Side-chain replacements in a nanobody against an Imm1 family immunity protein

The starting design is a nanobody that sits with all three CDR loops against the strands and neighbouring loops of its target, an Imm1 family immunity protein from Pseudomonadota. Nothing here is measured in a lab: structures and outcomes alike are computer predictions.

Target sequence: MNKRMLSEEAWTGSALQPVVHEDWNPALAQAALARLDGRRLTQLQLDVGQERSMLIGGGAGRFSVMICVDVDRELHTLLDPGKADTAHEDLLVGAQLGRFPANQIVSTAAALAAIYYFHAAGEASPQLSWQTEGAR

Starting nanobody: QVQLVESGGGLVQAGGSLRLSCAASGFDLSFRKVAWYRQAPGKQRELVAAIRGEINIKYADFVKGRFTISRGNAKNTVYLQMNSLSVEDTAVYYCATKGWFASISRYDYWGQGTQVTVSS

Numbering runs sequentially along each chain, with no antibody scheme. In CDR1, the binder's F31 lies across target S7, E8, E9, Q43, L44 and Q45. In CDR2, its R52 rests against target L55 and C68, while its N56 hydrogen bonds to target S53 and the backbone of V71. That valine lies between D70 and D72 in an acidic target loop. In CDR3, the binder's W100 and F101 cover a hydrophobic patch that includes target L55, M66, V93 and F100.

Each round modifies the best design so far, the incumbent, and its replacements are carried forward only if they improve on it.

What does K58R, one positive side chain for another in CDR2, do in the first round? Predicted affinity stays about level. The lysine rests against target D70 and V71, whereas the arginine makes a salt bridge with D70. The charges suit each other, but the new pairing may only compensate for the lost packing, and lysine stays.

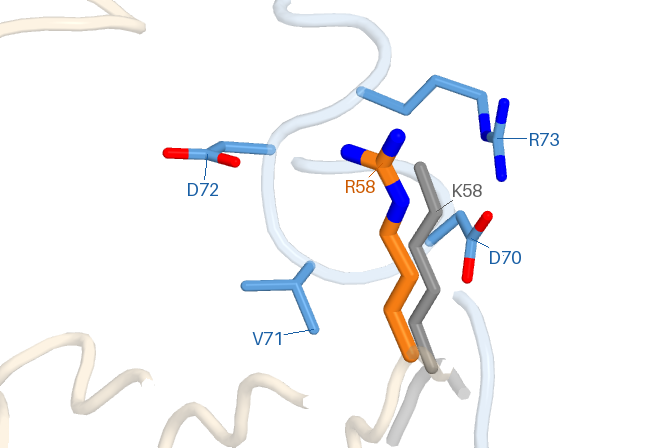
K58R beside target D70, V71, D72 and R73, with the old side chain gray, the new one orange and target residues blue. Only one of the repeated predictions is pictured each time, with dashes for its possible hydrogen bonds; the text goes by what most predictions agree on, which may be fewer bonds.

What happens when G53Y puts an aromatic ring into CDR2? The modelled interface deteriorates sharply. The glycine only grazes target Q45, and with tyrosine the binder cannot be placed reliably, so there are no new contacts to interpret. Perhaps the ring has no room, or the loop needs a backbone shape that glycine adopts more easily.

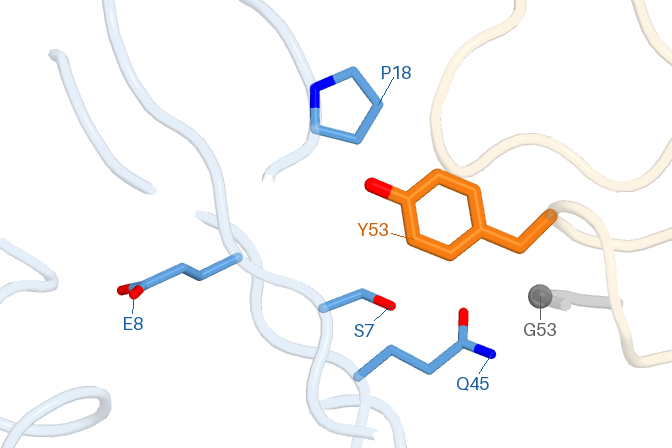
G53Y with target S7, E8, P18 and Q45.

How does histidine fare in CDR2, as K58H? It makes little difference to the modelled interface. Histidine lies against target D70, hydrogen bonds to it and touches R73, while the lysine's contact with target V71 goes. This looks like an even exchange along the acidic loop, and the starting design remains the incumbent.

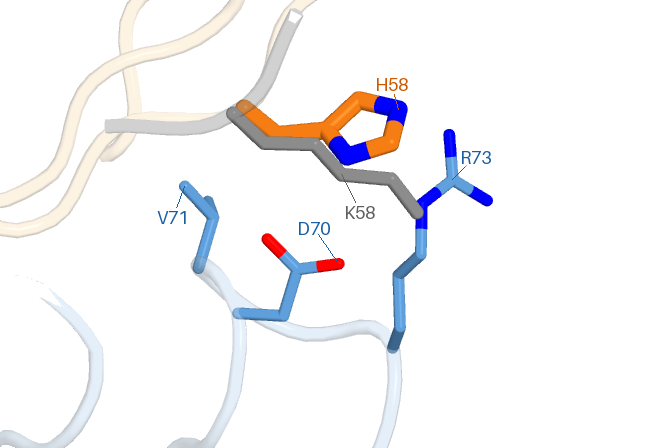
K58H with target D70, V71 and R73.

What about a positive charge in CDR1, through S30R? Predicted affinity decreases. Like the serine, the arginine touches target P18, and it adds a salt bridge to target E9, so the contacts do not explain the loss. One possibility is that restraining and desolvating a long, charged side chain costs more than the bridge returns.

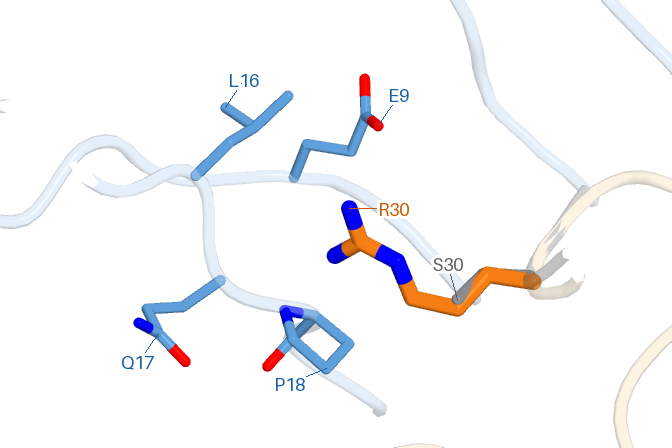
S30R near target E9, L16, Q17 and P18.

What follows if R52L exchanges a charge in CDR2 for a hydrophobic side chain? The modelled interface improves greatly, and this design becomes the incumbent. Leucine keeps the arginine's contacts with target L55 and C68, adds V71 and Q45, and forms a hydrogen bond from its backbone to Q45. The site is largely nonpolar, so it probably accommodates leucine more readily than a charged group.

The surroundings shift too. The salt bridge from binder K33 to target D72 disappears and one from binder K58 appears. Binder S30 leaves target P18, and binder D28 comes near the like charge of target E9.

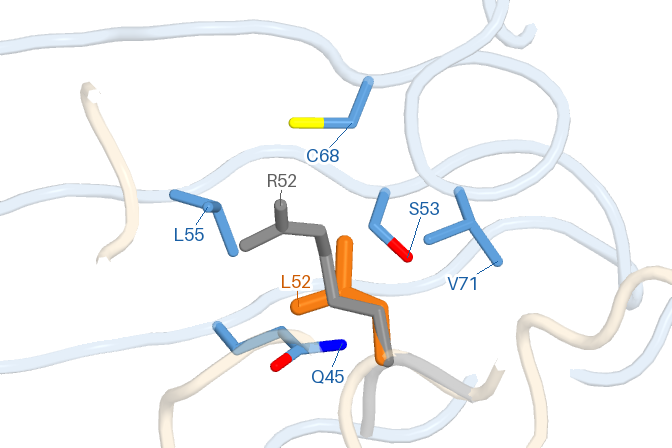
R52L among target Q45, S53, L55, C68 and V71.

How does the design respond when W100V shrinks a large CDR3 residue? Predicted affinity hardly moves, and tryptophan is retained. Its ring contacts target Q43, L55, I56 and V93, of which valine reaches only L55. Meanwhile binder S30 and F31 settle against target P18, which may compensate. A residue with a broad footprint is not necessarily indispensable.

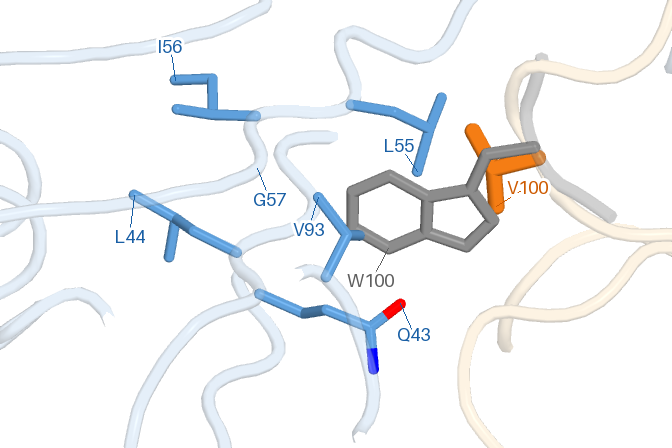
W100V with target Q43, L44, L55, I56, G57 and V93.

What comes of changing CDR2 and CDR3 together, with I55K/F101M/I104L? There is a large decrease in predicted affinity. Binder I55 lies against target K3, M5 and D47, but lysine there only skims K3 and Q50. Binder F101 covers target S64, M66, V93 and F100, and methionine keeps just F100. Leucine at 104 stays beside target D72, L75 and E133, trading G134 for R73 and E74. Lost hydrophobic packing and a positive charge near target K3 are plausible causes, though no single replacement can be blamed.

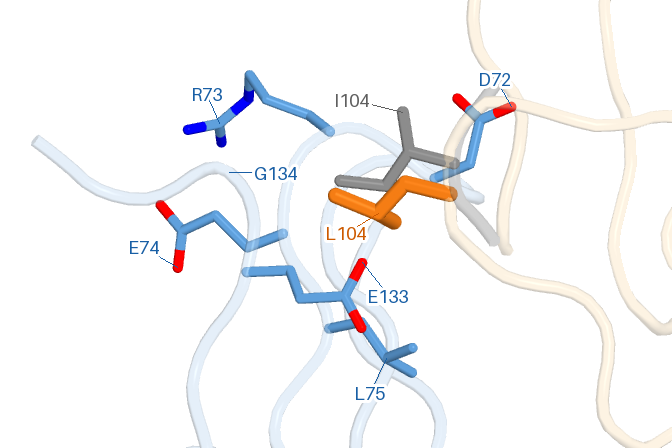
I104L with target D72, R73, E74, L75, E133 and G134.

And if K98E reverses a charge in CDR3? The modelled interface deteriorates. The lysine forms a salt bridge with target D72, while the glutamate finds no lasting partner. The likely reason is electrostatic: an attraction is removed and a negative charge is placed near an already acidic loop.

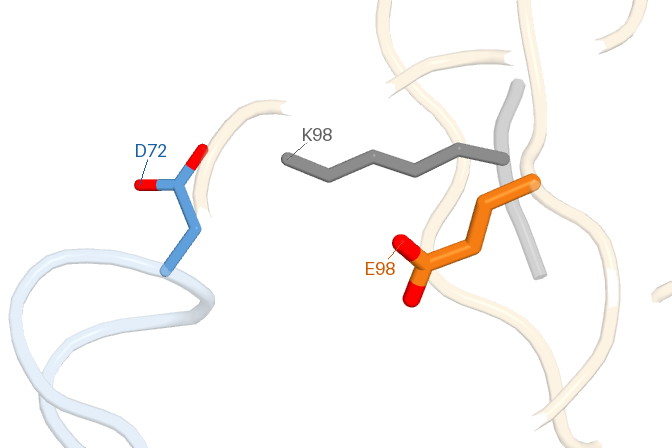
K98E and target D72.

What does S103K bring, further along CDR3? Predicted affinity is essentially unchanged, so serine stays. The serine brushes target E133, and the lysine makes no stable contact. A flexible positive side chain near an acid need not pair with it, and this one may simply remain in solvent.

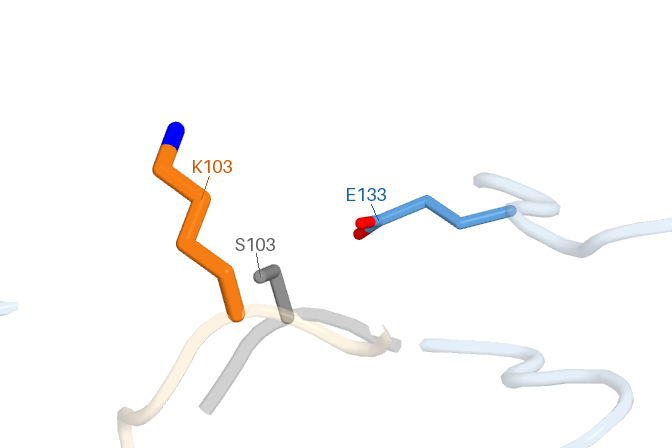
S103K and target E133.

Next door, what is the effect of adding a hydroxyl with A102S? The modelled interface is neither better nor worse to any clear degree. Alanine has only a glancing contact with target L75, and serine has no consistent one, while target M66 passes from binder F101 to W100. Position 102 appears peripheral, and it remains alanine.

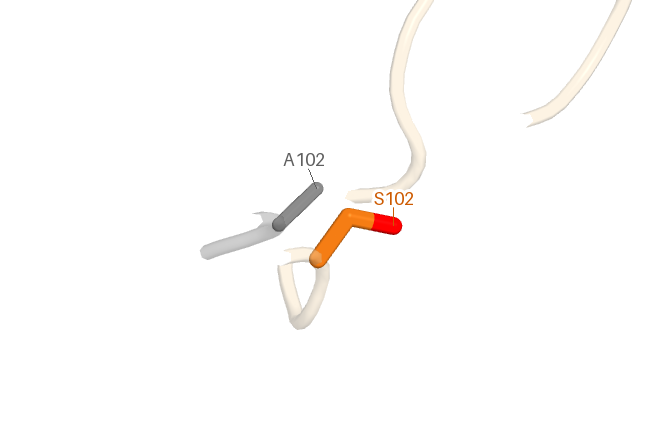
A102S, with no target residue close enough to be drawn.

Where does F31H/N56L/K58N, spanning CDR1 and CDR2, take the design? Predicted affinity decreases steeply. Histidine at 31 has a hydrogen bond to target Q43 in place of the phenylalanine's broad coverage of the strands. Leucine at 56 still touches target V71, but its side chain cannot make the asparagine's hydrogen bonds to target S53 and the backbone of C68 and V71. Asparagine at 58 stays by target D70 without the salt bridge to D72. Binder L52 also loses its hold on target Q45. Any of these losses could matter, and this round cannot separate them.

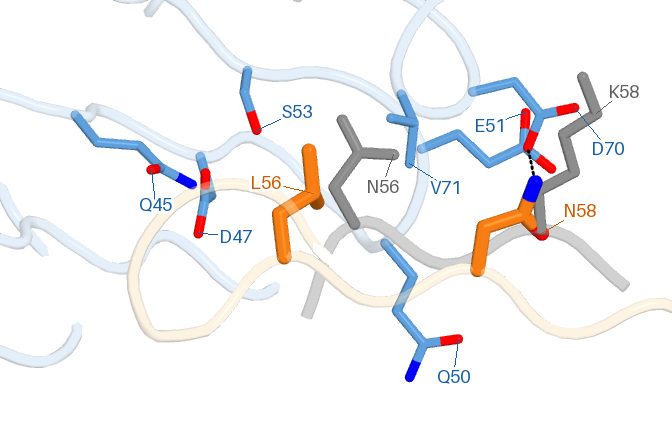
N56L and K58N with target Q45, D47, Q50, E51, S53, D70 and V71.

What does K58R do in an incumbent that carries L52? This time the modelled interface improves, and the replacement is kept. Arginine preserves the lysine's contact with target D70 and salt bridge to D72, and also extends over V71 and R73. Elsewhere, binder D28 moves away from target E9, and binder S30 and F31 meet target P18. Only R52L distinguishes this background from that of the first round, so leucine presumably seats CDR2 where the longer arginine can engage more of the acidic loop.

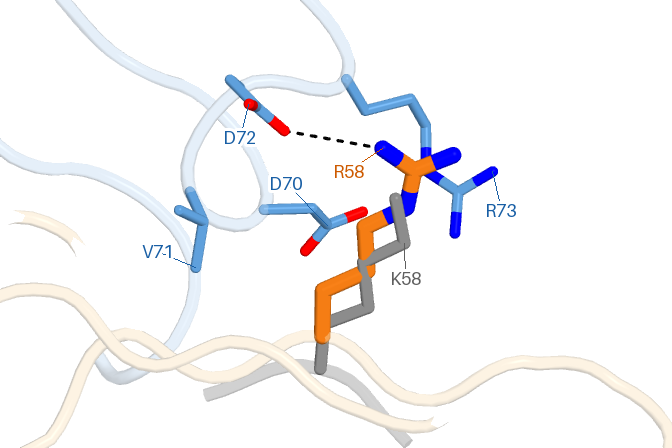
K58R in the L52 design, with target D70, V71, D72 and R73.

How does D28W/N56M/R58N, again across CDR1 and CDR2, compare with this new incumbent? The modelled interface deteriorates severely. Tryptophan at 28 lies against target A15 and L16, where aspartate scarcely reaches L16. Methionine at 56 spreads over target Q50 through S53, C68, D70 and V71, but gives up the asparagine's hydrogen bonds. Asparagine at 58 loses the bridge to target D72 and only grazes D70 and V71. The backbone hydrogen bond between binder I57 and target Q50 goes as well. Added packing seems a poor substitute for these polar links, although the individual effects are unknown.

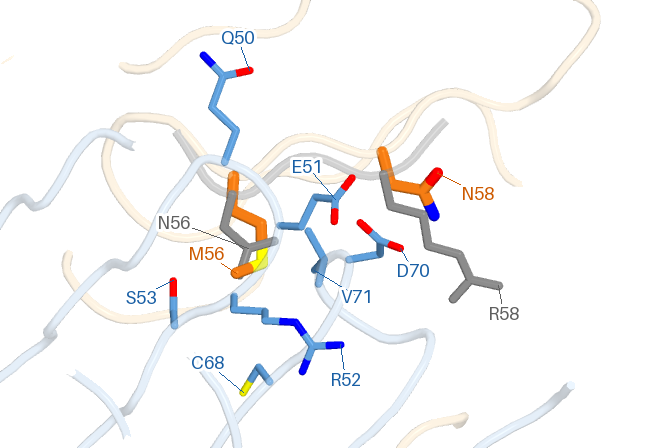
N56M and R58N with target Q50 through S53, C68, D70 and V71.

What if CDR1 takes a negative charge, through S30D? Predicted affinity holds steady, and serine is retained. Both side chains touch target P18. Since arginine at this position lowered predicted affinity in the starting design, a short side chain may be easier to accommodate here.

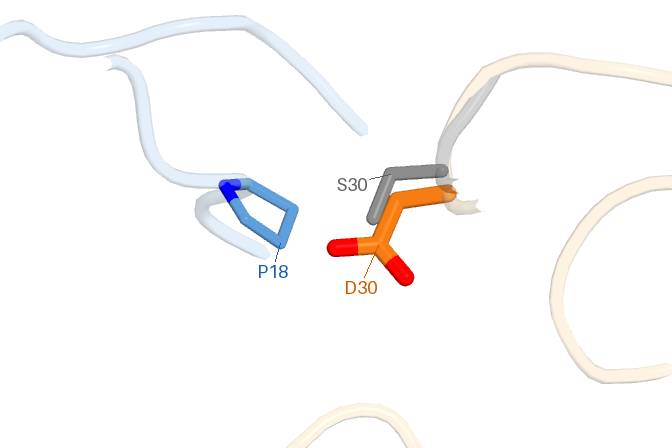
S30D and target P18.

What happens when L52V shortens the hydrophobic side chain in CDR2? The modelled interface fares much the same, so leucine stays. Valine keeps target L55 and V71 and the backbone hydrogen bond to Q45, but no longer packs against Q45 or C68. Binder G53 gains a backbone hydrogen bond to target Q45, and the bridge to target D72 passes from binder R58 to K33. That either residue serves suggests that nonpolar character matters more here than exact shape.

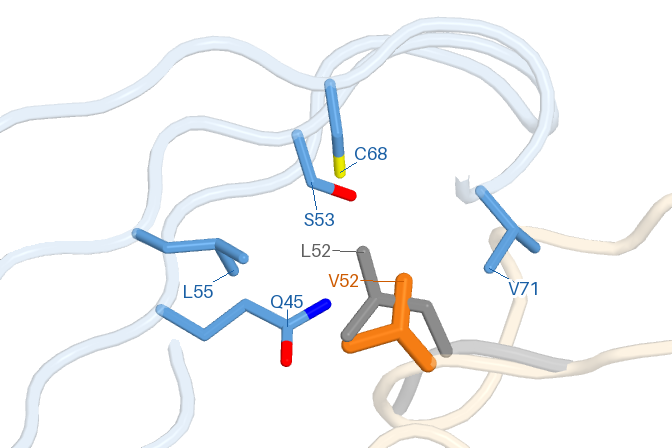
L52V among target Q45, S53, L55, C68 and V71.

What results from K33V/F101W/S103K, in CDR1 and CDR3? Predicted affinity increases, and all three replacements are kept. Valine at 33 touches target V71 as lysine does, now matching one nonpolar side chain with another. Tryptophan at 101 keeps target V93 and F100 and adds Q96, while leaving L55, G57, S64 and M66. Lysine at 103 just reaches target E133, where serine has no regular contact in this background.

Elsewhere, binder F31 gains target L44 and Q45, and binder R32 hydrogen bonds to target Q96. S103K alone was neutral in an earlier incumbent, which hints at the other two replacements, but the gain can be credited only to the set.

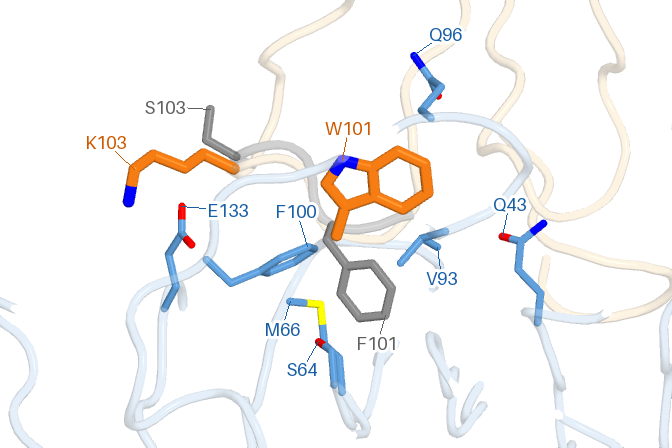
F101W and S103K with target Q43, S64, M66, V93, Q96, F100 and E133.

The best design overall therefore carries K33V/R52L/K58R/F101W/S103K. Its interface is modelled with confidence, and its predicted affinity is far above that of the start.

Final nanobody: QVQLVESGGGLVQAGGSLRLSCAASGFDLSFRVVAWYRQAPGKQRELVAAILGEINIRYADFVKGRFTISRGNAKNTVYLQMNSLSVEDTAVYYCATKGWWAKISRYDYWGQGTQVTVSS

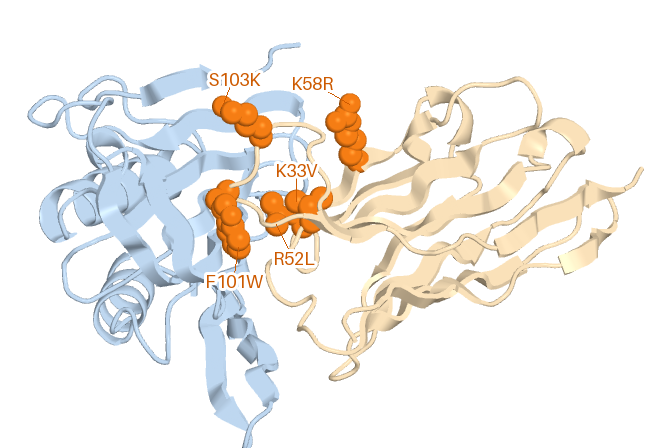
The whole final complex, with the target pale blue, the binder pale orange and the side chains that differ from the start as orange spheres.

What, then, does this target want from a binder? Most clearly, the predictions favor an aliphatic side chain, leucine or valine, at binder position 52, against target L55 and V71. Around the acidic loop they favor positive partners for target D72: lysine at binder position 98 and, once L52 is present, arginine at 58, while 33 can be valine. The favored design also has binder N56 hydrogen bonding to target S53 and the nearby backbone, binder F31 across the strands, binder I55 against target M5, and an aromatic ring at 101 over target V93 and F100, though these positions were changed only in combinations. Binder positions 100, 102 and 103 tolerate the replacements tried.

The predictions argue against tyrosine in place of binder G53, arginine at 30 and an acid at 98. They also disfavor combinations that thin the packing at 55 and 101, or that remove the hydrogen bonds at 56 together with the positive charge at 58.